The target is a DUF3077 domain-containing protein from Pseudomonas.

Target sequence: MSKIVTEEPALFSVDPDTSFESALTHTSSLLHCASVTAQQAGDQLDGTSRALVISVMHLVDMARVMVDQAVDCLQPR

Starting minibinder sequence: SERAKRFIRRVLERVPLPDKAREALREILESGNPIFIEIARAILRAFLAMAALGFGLDKNAKLVPAPNPPAYAELLLND

Backbone model:
Amino acid sequence: MSKIVTEEPALFSVDPDTSFESALTHTSSLLHCASVTAQQAGDQLDGTSRALVISVMHLVDMARVMVDQAVDCLQPR
Amino acid sequence: SERAKRFIRRVLERVPLPDKAREALREILESGNPIFIEIARAILRAFLAMAALGFGLDKNAKLVPAPNPPAYAELLLND
């Protein structure tokens, strides 16, 4: 009944919390890319269009802070 | 939609948010653009879910304990 004698150690290491942490870390990277993209697009715009794109950038940055804190909460001590 | 605008206004009125997020929400509301308004609503719903669990942000976007988690859950339920 020792699970160490089971044959697939790499598959054994799959942890649902680890997968969730990886998904959140990937999400943080996507939000960062979205923020940089919005900033650069906003730099090419003016008037109302610029204001709206930059406003979205700030909301994305808020969401990224929250995702990064969730990742921090999931990390082992 | 008018429901999304009303939700955003209630959040602005009742929820501590980073200053830049508050400015962004006001700009989006003033624009009247329904696409940006729905984007803002979606992001605020995600934020309120975290705040209902106790994770809030101060005006400088630093993590602080959320001051009233049940109130944030109520905002989500009434949206």

All structures and binding outcomes here are computed rather than measured.

## Variant 1

Problem: The starting binder has no reliably modelled position on the target, so its contacts are unknown. Would its mutations S31M (helix 2), F36Y (helix 3) and L57Y (strand 1) help or hurt the predicted interaction?

Solution: Hurt. This variant cannot be placed reliably either, so contacts offer no explanation. The start remains the current lead.

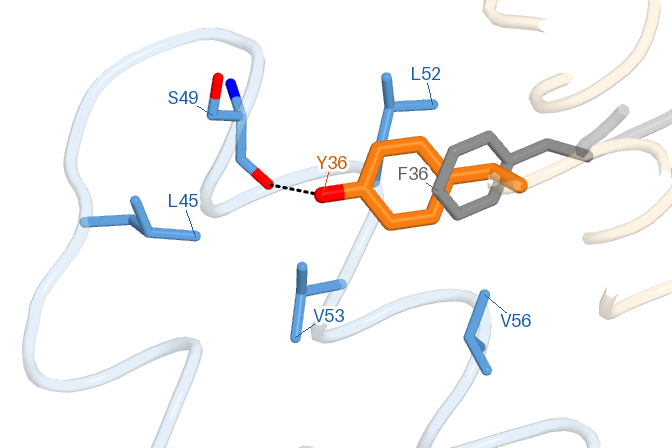
Binder mutation F36Y, with the old side chain in gray, the new one in orange, and target residues including L52, V53 and V56 in blue. In every panel, a dashed line is a polar contact in that particular model; the discussion ignores those that don't recur across predictions.

## Variant 2

Problem: K20R and S31M change two residues in binder helix 2 whose partners are unknown. Is predicted binding better, worse or the same compared with the current lead?

Solution: Worse. The binding position stays uncertain, and the effects of the two mutations cannot be separated.

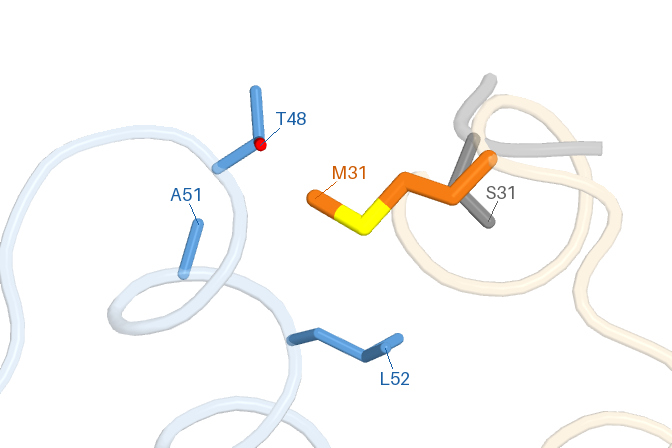
Binder mutation S31M with target T48, A51 and L52.

## Variant 3

Problem: A24S adds a hydroxyl to a small side chain in binder helix 2, also without known contacts. Would the binder be expected to hold the target more firmly?

Solution: No, less firmly. There is still no dependable model of the complex, though serine's lower preference for helices might contribute.

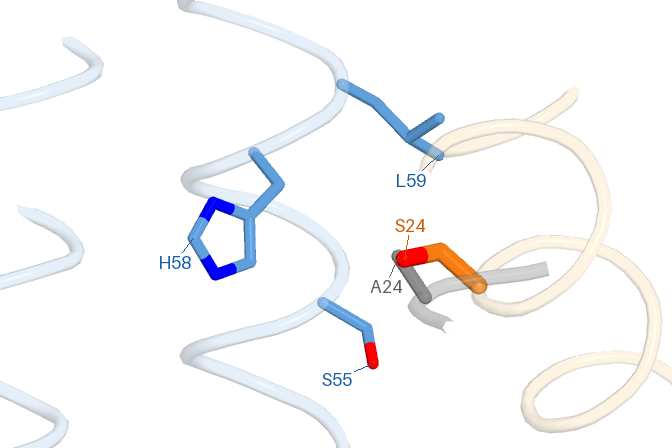
Binder mutation A24S with target S55, H58 and L59.

## Variant 4

Problem: Binder L63, in strand 2, has no established partner. Would L63P help or hurt the predicted interaction?

Solution: Help, and greatly. The binder now takes a well-defined position, with its P63 against target Q69. Proline restricts the backbone, so it may steady a local shape that suits binding. This variant becomes the current lead.

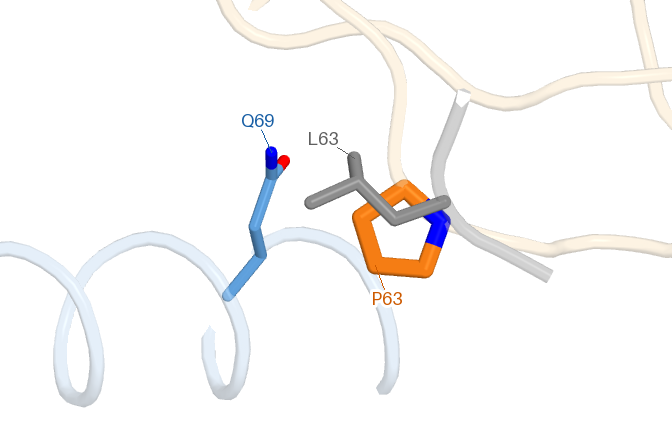
Binder mutation L63P with target Q69.

## Variant 5

Problem: Binder F47, in helix 3, rests against target M62 and M66. Is F47D predicted to bind better than, worse than or the same as the current lead?

Solution: Far worse. The binder loses its defined position. The likely reason is that a short, charged aspartate cannot cover two hydrophobic methionines as an aromatic ring does, and is costly to bury.

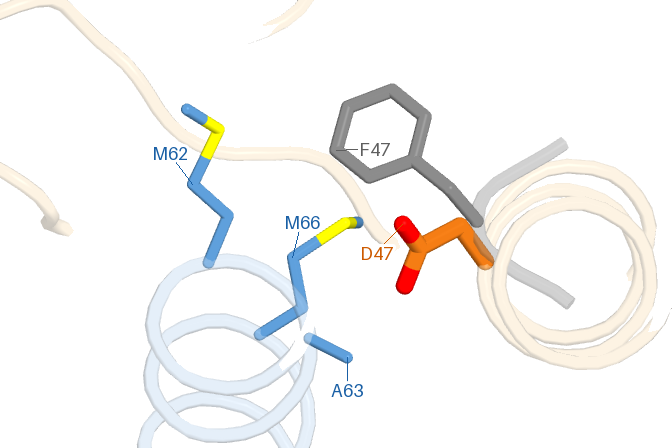
Binder mutation F47D with target M62, A63 and M66.

## Variant 6

Problem: Binder A21 (helix 2) grazes target L59 and M62, while binder F36 (helix 3) covers target L52, V53 and V56. With A21L and F36V, would the modelled hold be firmer?

Solution: No, much less firm, and the binder cannot be placed with confidence. Valine may be too short to span the hydrophobic patch, or leucine may crowd its neighbours. Either mutation could be responsible.

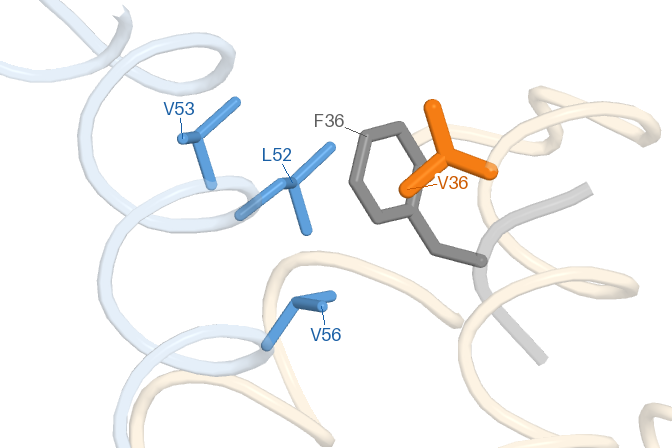
Binder mutation F36V with target L52, V53 and V56.

## Variant 7

Problem: Binder P18 sits in a loop against target M62. Would P18Y help or hurt the predicted interaction?

Solution: Hurt, badly. Binder Y18 keeps that contact and adds a hydrogen bond to the backbone of target M62, so the contacts do not explain the loss. Perhaps the loop depends on proline's rigidity.

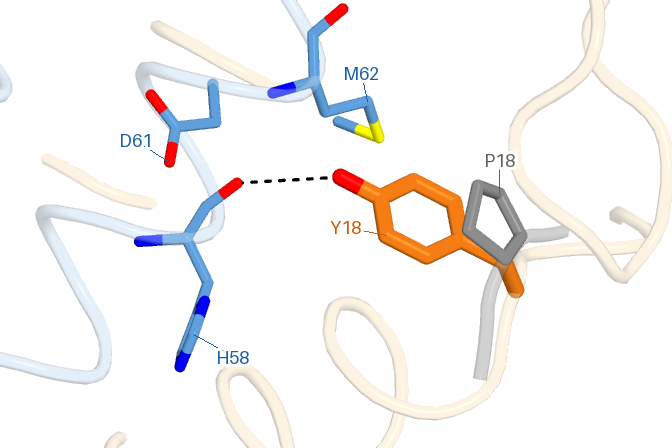
Binder mutation P18Y with target H58, D61 and M62.

## Variant 8

Problem: In binder helix 2, A24 meets target S55 and L59, and S31 meets target L52. Binder F47 covers target M62 and M66. With A24E, S31A and F47S, is predicted binding better, worse or the same?

Solution: Far worse, with no reliable placement. Losing the ring at binder position 47 is a plausible cause, as with F47D, but glutamate also brings bulk and charge to a close contact. No single mutation can be blamed.

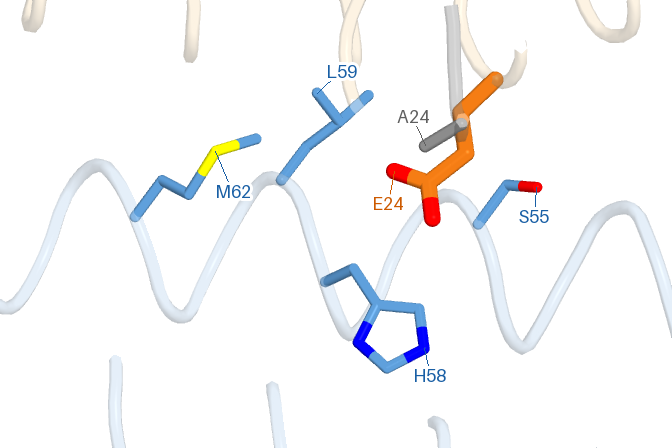
Binder mutation A24E with target S55, H58, L59 and M62.

## Variant 9

Problem: Binder E27 (helix 2) lies against target A51, and binder F47 against target M62 and M66. Would E27L with F47Y be expected to give a firmer hold?

Solution: Yes, firmer. Binder Y47 keeps both methionine contacts, binder L27 just brushes target L52 and S55, and binder A21 settles onto target M62. Removing a charge beside a mostly nonpolar patch may help, though neither mutation is tested alone. Both join L63P in the current lead.

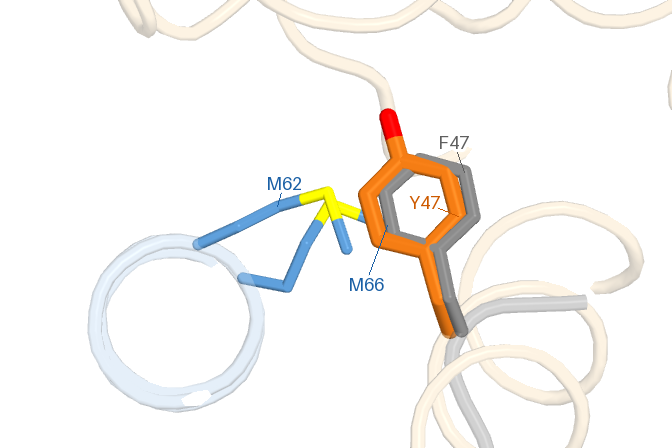
Binder mutation F47Y with target M62 and M66.

## Variant 10

Problem: Binder L17 (loop) grazes target M62, binder I43 (helix 3) meets target L59, and binder L57 (strand 1) lies on target M62, V65 and M66. Would L17F, I43L and L57I together help or hurt predicted binding?

Solution: Hurt, by a wide margin. Binder F17 rests on target M62, binder L43 adds target V60, and binder I57 keeps the same partners. However, binder P18 loses target M62, and binder F55 loses target M66. The reshaped side chains may displace their neighbours despite staying hydrophobic.

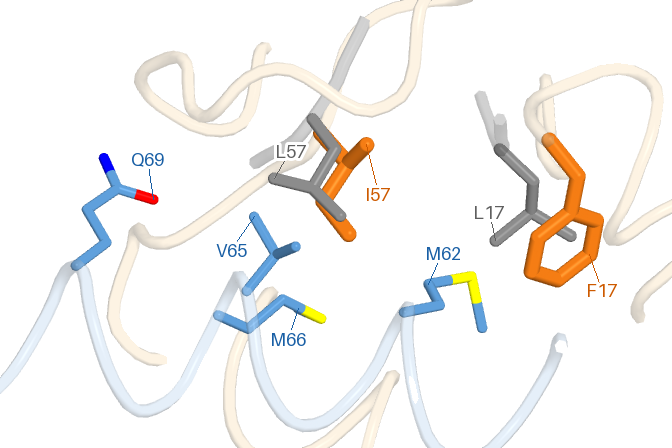
Binder mutations L57I and L17F with target M62, V65, M66 and Q69.

## Variant 11

Problem: In the current lead, binder A21 sits against target M62. Is A21G better, worse or the same for predicted binding?

Solution: Worse. Binder G21 only skims target L59 and M62. Binder P63 gains target V65, but binder F55 loses target M66. With these neighbours, removing the methyl group probably loosens the packing or the helix.

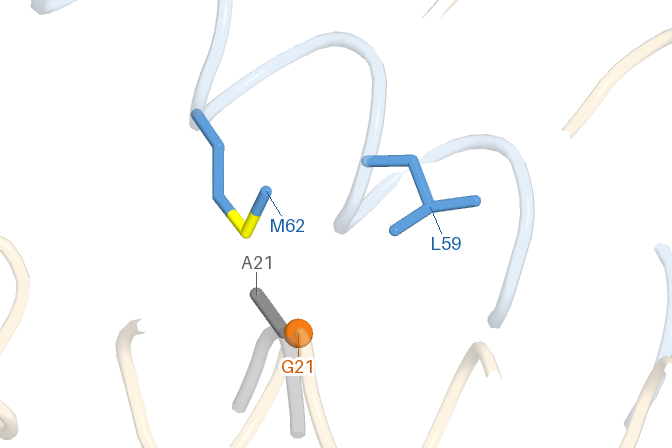
Binder mutation A21G with target L59 and M62.

## Variant 12

Problem: Binder A21 contacts target M62, binder L25 (helix 2) contacts target L59, and binder A46 (helix 3) has no consistent partner. With A21G, L25A and A46I, would the modelled hold be firmer?

Solution: Yes, firmer. Binder G21 and A25 touch the target only lightly, and binder I46 brushes target L31, A63 and V67. Elsewhere, binder L27 closes onto target A51 and L52, and binder I28 onto target V56. Trimming one helix while filling out the other may seat the binder better. Since A21G alone is unfavorable, the gain appears to need one or both of its companions. All three enter the current lead.

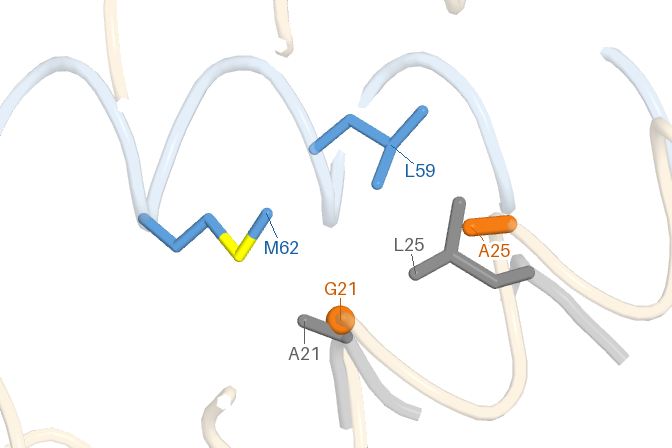
Binder mutations A21G and L25A with target L59 and M62.

## Variant 13

Problem: Binder G21 skims target L59 and M62, and binder L27 rests on target A51 and L52. Would G21A with L27F help or hurt the predicted interaction?

Solution: Hurt. Binder A21 regains target M62 and binder F27 keeps both partners, but binder S31 loses target L52 and binder M50 loses target V67. Added bulk at either site may shift the binder on the target.

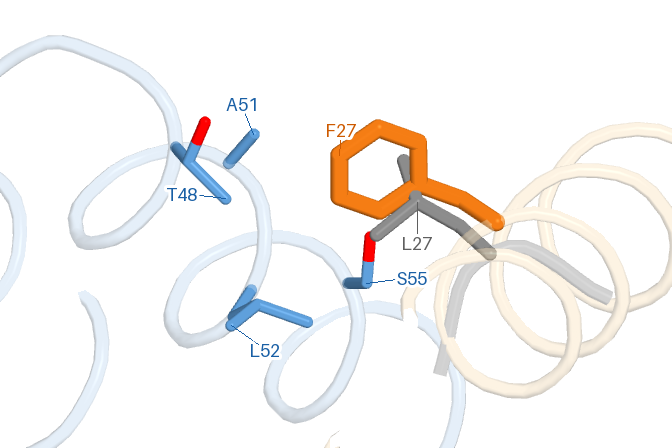
Binder mutation L27F with target T48, A51, L52 and S55.

## Variant 14

Problem: Binder I28, in helix 2, nestles against target S55 and V56. Does I28R leave predicted binding better, worse or the same?

Solution: Far worse. The complex no longer has a well-defined arrangement. Arginine is long and charged, and probably fits poorly in a snug, largely hydrophobic site.

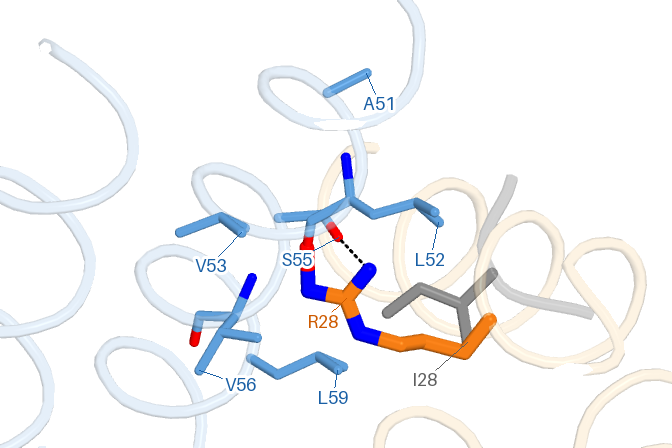
Binder mutation I28R with target L52, S55, V56 and L59.

## Variant 15

Problem: Binder Y47 covers target M62 and M66, and binder F55 (strand 1) lies on target M66, Q69, A70 and C73. Would Y47F with F55Y be expected to tighten the hold?

Solution: No, it is about as firm as before. Both rings keep their partners, suggesting that they matter more than the hydroxyls, although opposing effects could cancel. The current lead is unchanged.

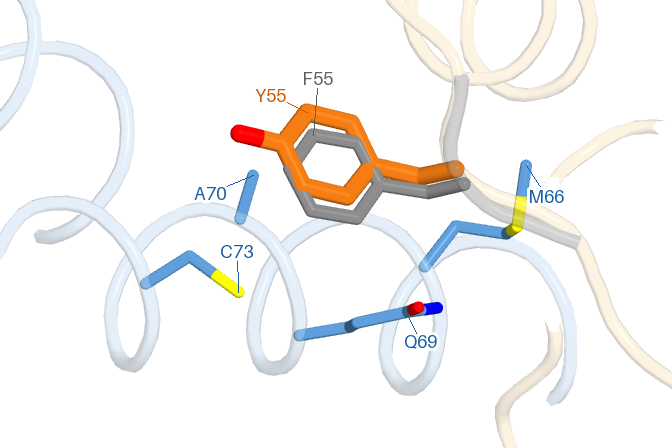
Binder mutation F55Y with target M66, Q69, A70 and C73.

## Variant 16

Problem: Binder I28 contacts target S55 and V56 with a branched, nonpolar side chain. Would I28Y help or hurt the predicted interaction?

Solution: Hurt, severely, and the binder's position becomes uncertain. Tyrosine is uncharged yet fares poorly like arginine, which suggests that size and shape matter at this site.

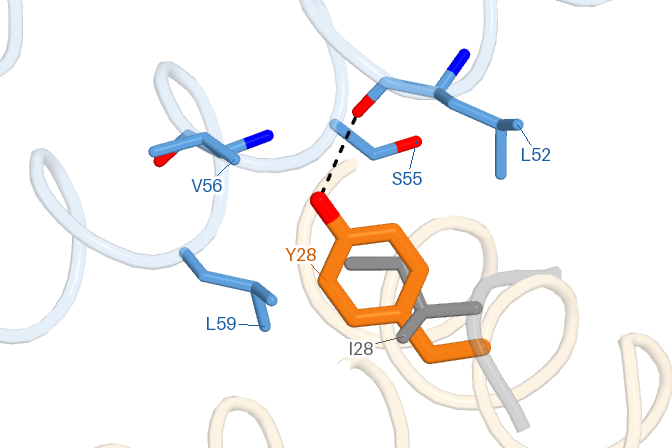
Binder mutation I28Y with target L52, S55, V56 and L59.

## What the predictions favor

The best design is variant 12, which carries A21G, L25A, E27L, A46I, F47Y and L63P and is predicted to bind far better than the start.

Final sequence: SERAKRFIRRVLERVPLPDKGREAARLILESGNPIFIEIARAILRIYLAMAALGFGLDKNAKPVPAPNPPAYAELLLND

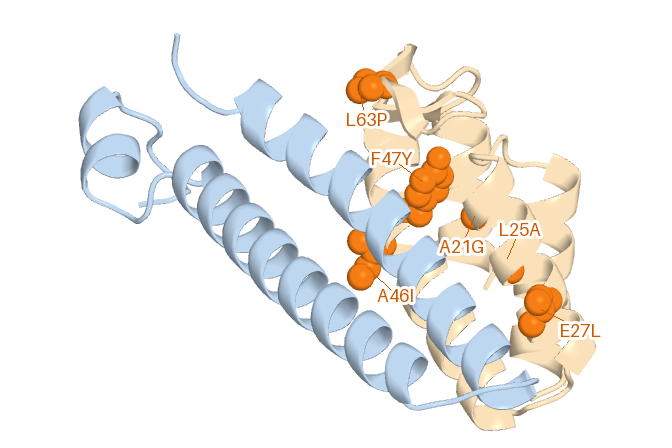
The whole final complex, with the target in pale blue, the binder in pale orange, and side chains that differ from the start as orange spheres.

The predictions favor a closely fitted, mostly hydrophobic face against the target's helices. Binder A24, L27, I28, S31, F36, I39 and I43 cover the target surface from A51 to V60. Binder L17, P18, Y47 and L57 gather around target M62, while binder Y47, M50, F55 and L57 surround target M66. Binder K20 and L53 add contacts with target H58 and F20, respectively.

On the binder, the clearest preferences are proline at 18 and 63, isoleucine at 28, and an aromatic ring at 47. Combined mutations more tentatively support small residues at 21, 24 and 25, leucine at 27, isoleucine at 46, and rings at 36 and 55. Glycine at 21 is favored only alongside L25A and A46I.

The predictions argue against small polar or charged residues at binder position 47, long or bulky ones at 28, and mutations that gain a local contact while disturbing the packing elsewhere.